Mutating a minibinder against a FeoA-like protein

The target is the ferrous iron transporter FeoA-like domain-containing protein from Moritella.

Target sequence: MNSLIFNNSLALSSEDLLTTQAAAHNLSQAQVNQDYVIKGVDAGEPEIANFLFTLGCFKGETITLISILSESYVISIKDARYSIDCDLAQAVLI

Starting binder sequence: SISEKEFLENLSKMKKIFRKYMKGKKPFAMGLAVYDDEEESKKAFFEMIEAFKKYGGIDEIDEEDIEELLDYYLKIREFILSLPR

Predicted starting complex, target first:
């Protein structure tokens, strides 16, 4: 792997090391009952990003994946619970 | 509270109603906030409706559809609150 090519829709920079890419990249790749610190939001549409911000999905915030139920991701942020779609989970960088 | 199957059915029915208003114009994704307090949860539901209208470019949602959405949401809320932490 020489380098990663990032589209404008990705929040990652090219200087990220390849060794860090073995870990989960976004919430849809997370493990159930694990805490993650949000690194950012990479949504293709500003409406999706704005919605995630209303849930509290800010860089530095702790998010927990409680359960995956088919296409639904049940999460916790600051002890509030949310059910979000896979598209939303993919936009949350961890 | 409802079963996992009923949760998924209610979620699907909510998405179907929302899709009716999107008419394929924009990508659709749904997130539901729930709280222990039912009145707080209802407030969050109506805030979500207003956010959906704003970001979806929707003028109005039929009152009958809102009542159905709220019913599905409250059942979904009970299921989500029953999940172990």
């Amino acid at each position: 792997m020489n380098s990663l090519i990032f589209n404008n829709s990705l929040a990652l920079s090219s200087e990220d090391l390849l060794t860090t890419q073995a870990a989960a990249h976004n919430l849809s790749q997370a493990q159930v009952n694990q805490d993650y610190v949000i690194k950012g939001v990479d949504a293709g549409e500003p409406e999706i990003a704005n919605f995630l911000f209303t849930l509290g999905c800010f860089k530095g915030e702790t998010i927990t994946l409680i359960s995956i139920l088919s296409e639904s991701y049940v999460i916790s942020i600051k002890d509030a619970r949310y059910s979000i779609d896979c598209d939303l989970a993919q936009a949350v960088l961890i | 509270s409802i079963s996992e199957k009923e949760f998924l059915e209610n979620l699907s029915k909510m998405k179907k109603i929302f899709r009716k208003y999107m008419k394929g114009k924009k990508p659709f994704a749904m997130g539901l906030a729930v709280y222990d307090d039912e009145e707080e949860s209802k407030k969050a539901f109506f805030e979500m409706i207003e956010a959906f209208k704003k970001y979806g470019g929707i003028d109005e949602i039929d009152e009958e559809d809102i009542e159905e959405l709220l019913d599905y949401y409250l059942k979904i809320r009970e299921f989500i609150l029953s999940l172990p932490r």

All structures and rankings here are computed predictions of the interface, and none has been checked by experiment.

1. What happens when the binder takes two glutamines, L8->Q in helix 1 and G31->Q in its strand? Result: The mutant ranks far worse. Originally L8 rests against target L69 and S70, while G31 grazes target F51, S83, I84 and L88. The mutant cannot be placed reliably on the target. Lost hydrophobic packing or crowding at the glycine site could be responsible.

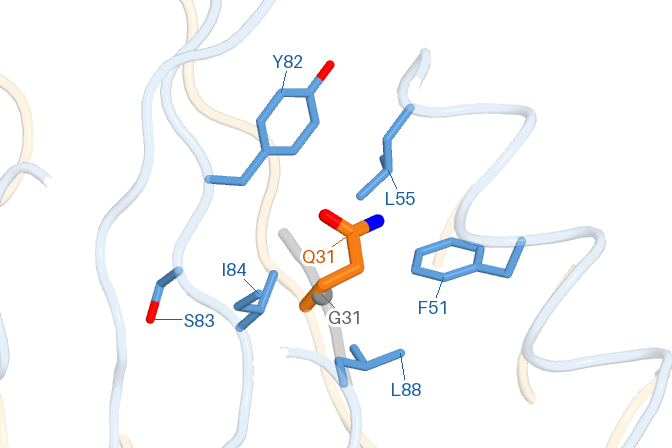
G31->Q is shown with target F51, L55, Y82, S83, I84 and L88, with the old side chain in gray, the new in orange and target residues in blue. Here and below, any dashes link polar atoms that lie close in one sampled model; the discussion ignores those that don't recur across predictions.

2. How does the binder fare with A51->F in helix 2 and L83->I in the terminal loop? Result: The pair ranks better and becomes the parent sequence, on which further mutations are made. Binder A51 has no lasting contact, whereas phenylalanine reaches the target's own F51. I83 keeps leucine's packing against target I66 and V74 and its backbone hydrogen bond to R81, and adds S67. Either gain in packing could explain the improvement.

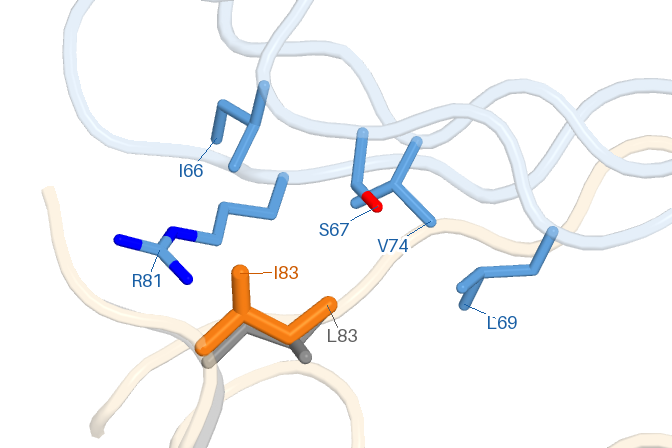
L83->I appears beside target I66, S67, L69, V74 and R81.

3. What if F7->S shrinks a side chain in helix 1 while I83->W enlarges one in the terminal loop? Result: This is expected to hurt badly. In the parent sequence, F7 lies against target L69 and S72, and I83 against I66, S67 and V74. No dependable bound arrangement emerges for the mutant. Serine may leave a gap, or tryptophan may be too large for its site.

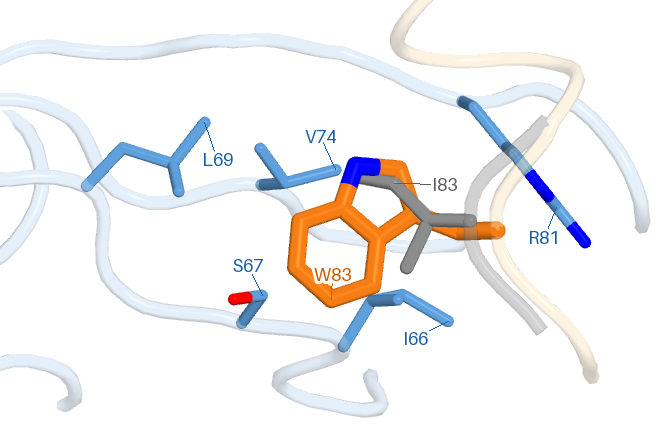
Target I66, S67, L69, V74 and R81 are drawn with I83->W.

4. What does trading a ring for a branched side chain, F7->I, do in helix 1? Result: The mutant ranks worse. Phenylalanine covers target L69 and S72, but isoleucine only brushes L69, and the binder shifts on the target. Hydrophobicity alone seems insufficient here without the reach and flat face of the ring.

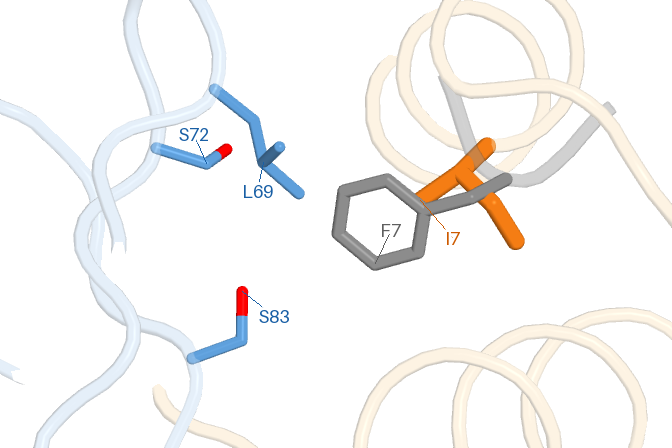
F7->I is shown with target L69, S72 and S83.

5. And what about F7->Y at the same position? Result: This mutation is predicted to be helpful and joins the parent sequence. Tyrosine preserves the packing against target L69 and S72 and adds hydrogen bonds to target S72 and S83. The site offers a nonpolar side chain beside two serines, which probably explains why a ring tipped with a hydroxyl suits it.

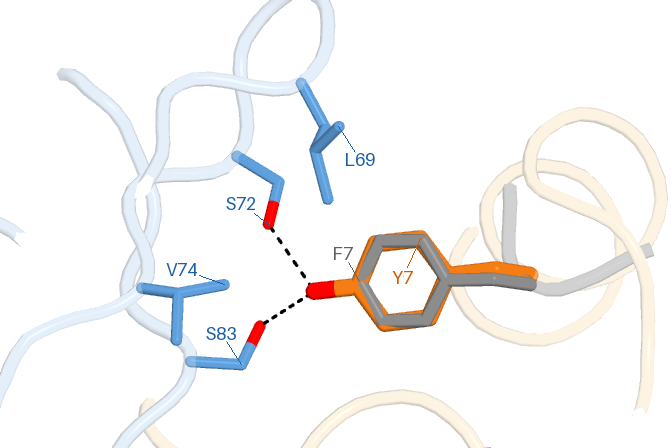
F7->Y appears with target L69, S72, V74 and S83.

6. How does a larger hydrophobic residue in helix 3, L81->F, compare? Result: It ranks worse. Binder L81 only skims target R81, whereas phenylalanine presses against it, and binder V34 gains packing with that arginine too. These added contacts do not explain the decline.

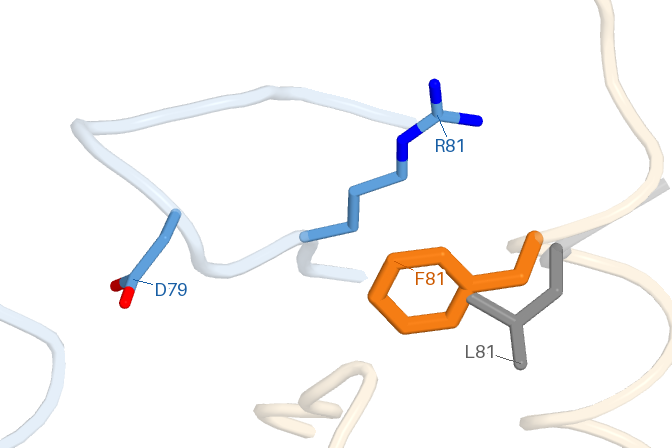
L81->F is drawn beside target D79 and R81.

7. What follows from two new rings, E4->F in helix 1 and I80->H in helix 3? Result: The pair is predicted to be very harmful. In the parent sequence, E4 leans on target L69, while I80 touches target R81 and S83 and makes a backbone hydrogen bond to R81. The mutant has no trustworthy placement. Histidine may be a poor match for an aliphatic site, but E4->F could also be at fault.

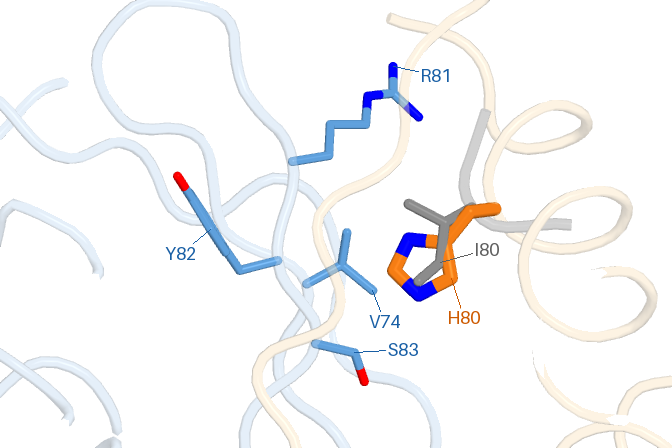
Target V74, R81, Y82 and S83 accompany I80->H.

8. Where does the design stand after L8->A in helix 1 and M30->F in the loop before the strand? Result: It ranks about the same, and the parent sequence is retained. Alanine gives up leucine's packing against target L69 and S70, keeping only a faint touch on S70. F30 makes the same backbone hydrogen bonds to target D85 as methionine. Both mutations may be tolerated, or their effects may cancel.

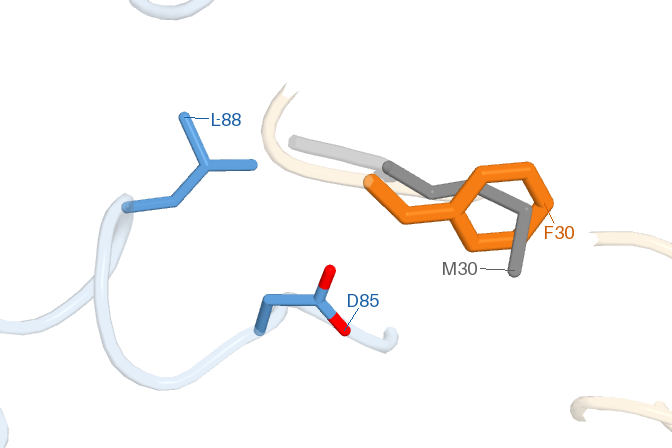
M30->F is shown with target D85 and L88.

9. What is the effect of replacing two tyrosines, through Y7->H in helix 1 and Y35->I just after the strand? Result: The mutant ranks far worse. H7 loses the hydrogen bonds to target S72 and S83 and scarcely reaches L69 and S72. I35 loses tyrosine's contact with target A80. Binder I80 gains packing against target V74, apparently too little to offset the losses at the two shortened side chains.

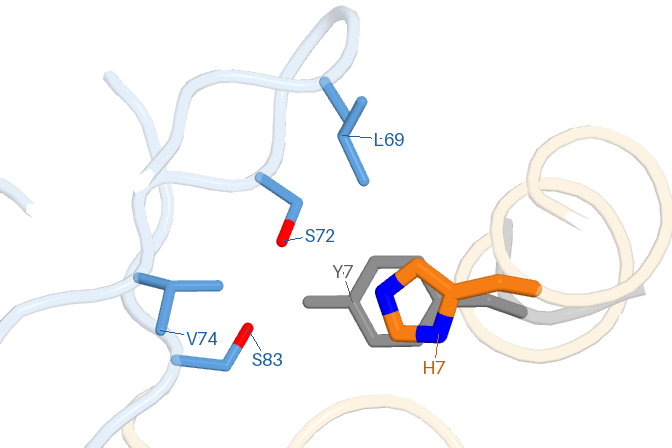
Y7->H appears beside target L69, S72, V74 and S83.

10. How do I80->V in helix 3 and R85->Q at the binder's end perform together? Result: They are expected to help, and both enter the parent sequence. V80 keeps the packing and backbone hydrogen bond with target R81 while exchanging contact with S83 for V74. Before the mutation, binder R85 forms a salt bridge with target D35 and touches T64, whereas Q85 lies against target R81. Valine may fit more neatly, or losing a positive charge may ease the approach to that arginine.

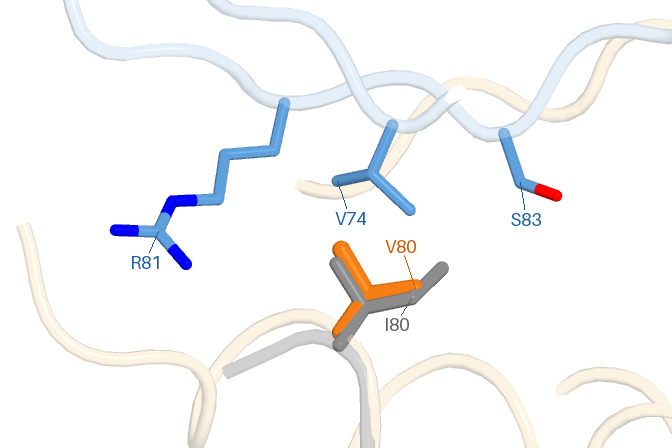
I80->V is drawn with target V74, R81 and S83.

11. What does V34->W do in the binder's strand? Result: It ranks far worse. The main-chain hydrogen bond with target R81 survives, and tryptophan adds packing against target Y82 and S83, but binder V80 loses contact with target V74. One possible reading is that the bulky ring gains its contacts by disturbing the fit nearby.

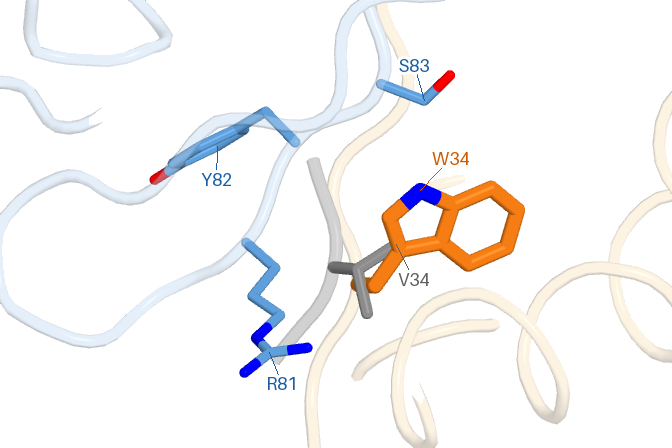
Target R81, Y82 and S83 are shown with V34->W.

12. How does the loop before the strand respond to M30->I? Result: The mutation is predicted to be harmful. Isoleucine retains the backbone hydrogen bonds to target D85 and also packs against it, so the contacts offer no clear cause. Branching close to the main chain, which methionine and phenylalanine both lack, may suit this loop poorly.

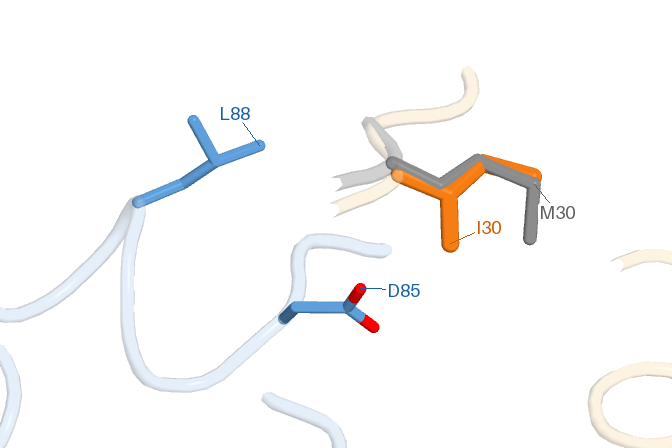
M30->I appears with target D85 and L88.

13. What if the binder swaps a leucine and a phenylalanine, with L32->F in the strand and F51->L in helix 2? Result: The swap ranks worse. Position 32 keeps its main-chain hydrogen bond with target S83. Binder position 51 still meets target F51 but trades E47 for T54, and the salt bridge from binder K15 to target D85 disappears. That loss may matter, though it cannot be assigned to either mutation.

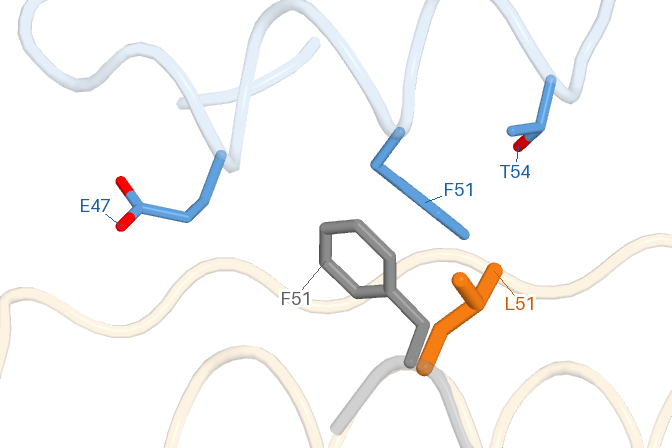
Binder F51->L is drawn beside target E47, F51 and T54.

14. What comes of combining K15->Y in helix 1 with Y35->E after the strand? Result: The combination is expected to hurt. Lysine's salt bridge with target D85 becomes a hydrogen bond from neutral tyrosine, and E35 fails to maintain the contact with target A80. Weaker charge pairing and lost nonpolar packing are both plausible costs.

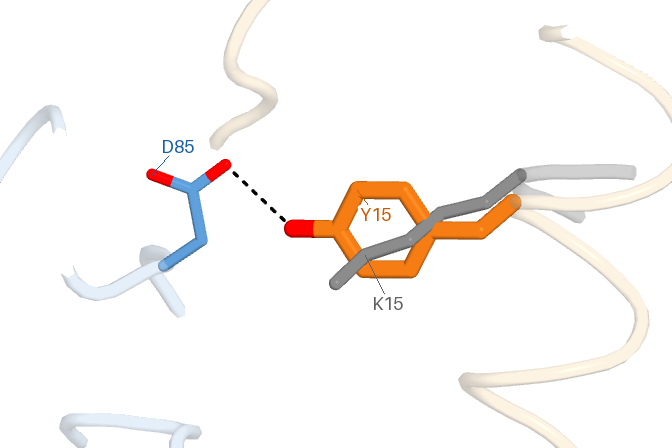
K15->Y is shown with target D85.

15. How do A33->F in the strand and V80->Y in helix 3 change the ranking? Result: The mutant ranks far worse. In the parent sequence, A33 sits against target Y82, and V80 against target V74 and R81. With the two rings present, the prediction finds no convincing way to seat the binder. Crowding at one or both positions is a likely reason.

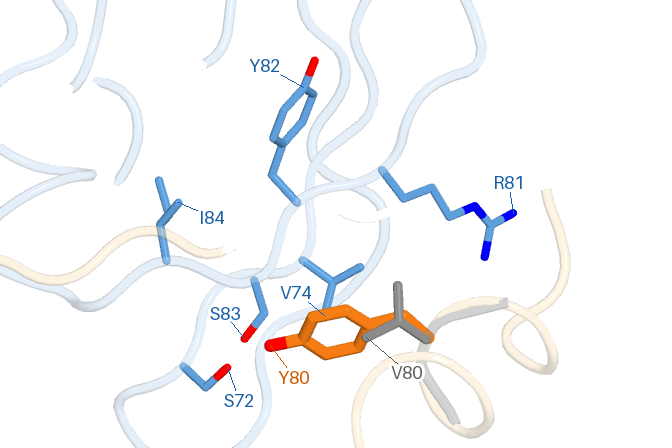
V80->Y is shown with target S72, V74, R81, Y82, S83 and I84, with the mutant laid onto the earlier design's pose.

16. What about shortening a strand side chain with L32->V? Result: This is predicted to be harmful. Valine keeps the main-chain hydrogen bond with target S83 and adds packing there, so the contacts leave the drop unexplained. Leucine's shape may help support the strand within the binder.

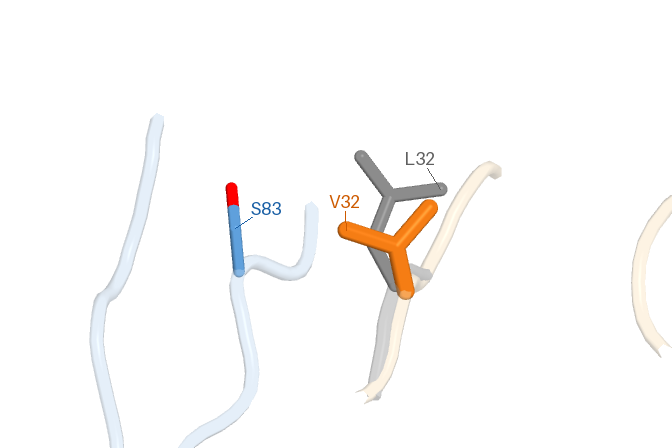
L32->V appears beside target S83.

17. What happens when neighboring loop residues change together, A29->P and M30->L? Result: The mutant ranks better and becomes the parent sequence. Alanine touches target L88, while proline reaches both L88 and I48. L30 preserves the backbone hydrogen bonds to target D85. Proline may add hydrophobic packing and stiffen the loop, and leucine avoids branching next to the main chain, but their contributions cannot be separated.

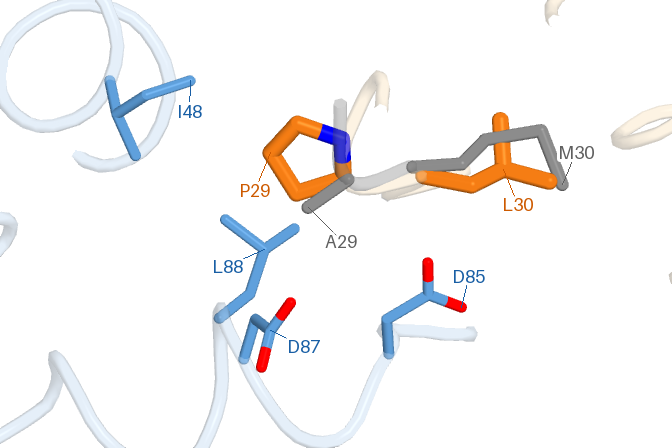
A29->P and M30->L are drawn with target I48, D85, D87 and L88.

18. What does removing two binder charges, E47->A in helix 2 and K75->I in helix 3, do? Result: The pair is predicted to be harmless, ranking about the same, and is not carried forward. Neither position has a persistent target contact before or after, which fits the lack of change.

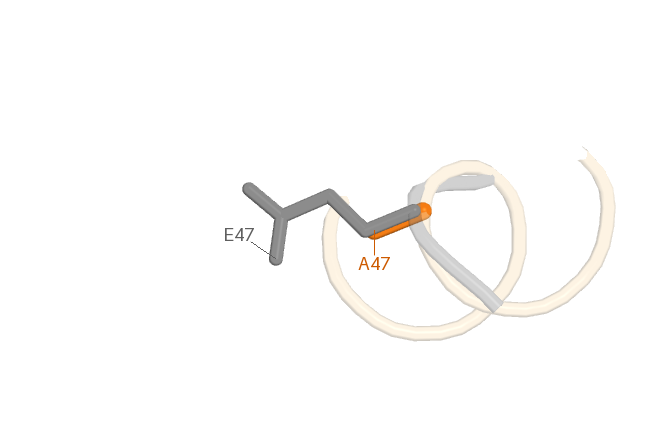
Binder E47->A is shown with no target residue near enough to draw.

The best design overall is mutant 17, which carries F7->Y, A29->P, M30->L, A51->F, I80->V, L83->I and R85->Q. It ranks far better than the start, and its interface is predicted with confidence.

Final binder sequence: SISEKEYLENLSKMKKIFRKYMKGKKPFPLGLAVYDDEEESKKAFFEMIEFFKKYGGIDEIDEEDIEELLDYYLKIREFVLSIPQ

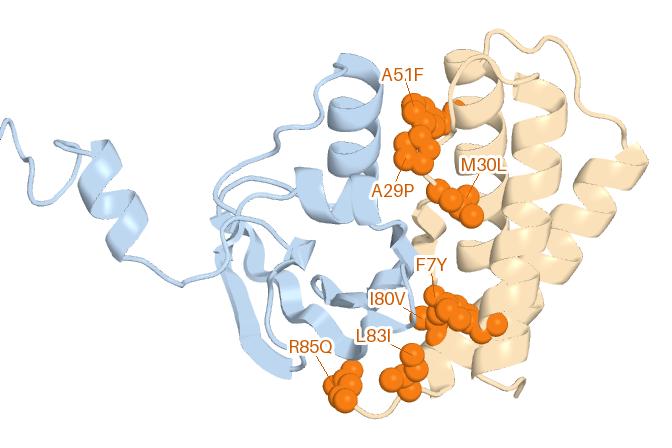
The final complex shows the target in pale blue and the binder in pale orange, with side chains that differ from the start as orange spheres.

What, then, does this target want from a binder? The predictions favor a strand and adjoining loop whose backbone, at binder positions 30, 32 and 34, pairs with target D85, S83 and R81. Side chains matter even where those bonds persist, and the preferred design has leucine at 30 and 32 and valine at 34. The clearest single gain is tyrosine at binder position 7, which combines packing against target L69 with hydrogen bonds to S72 and S83.

Around this core, the predictions favor aliphatic residues at binder positions 80 and 83 against target V74, proline at 29 against target I48 and L88, and phenylalanine at 51 against target F51, although each is supported only as part of a paired change. The best design also keeps binder K15 for target D85, Y35 for target A80, and small residues at 31 and 33.

The predictions argue against isoleucine at binder positions 7 and 30, valine at 32, tryptophan at 34 and phenylalanine at 81. Paired mutations also cast doubt on glutamine at 31 and aromatic rings at 33, 80 and 83. Several mutants gain contacts and still rank worse, so extra packing appears useful only when it suits the surrounding fit.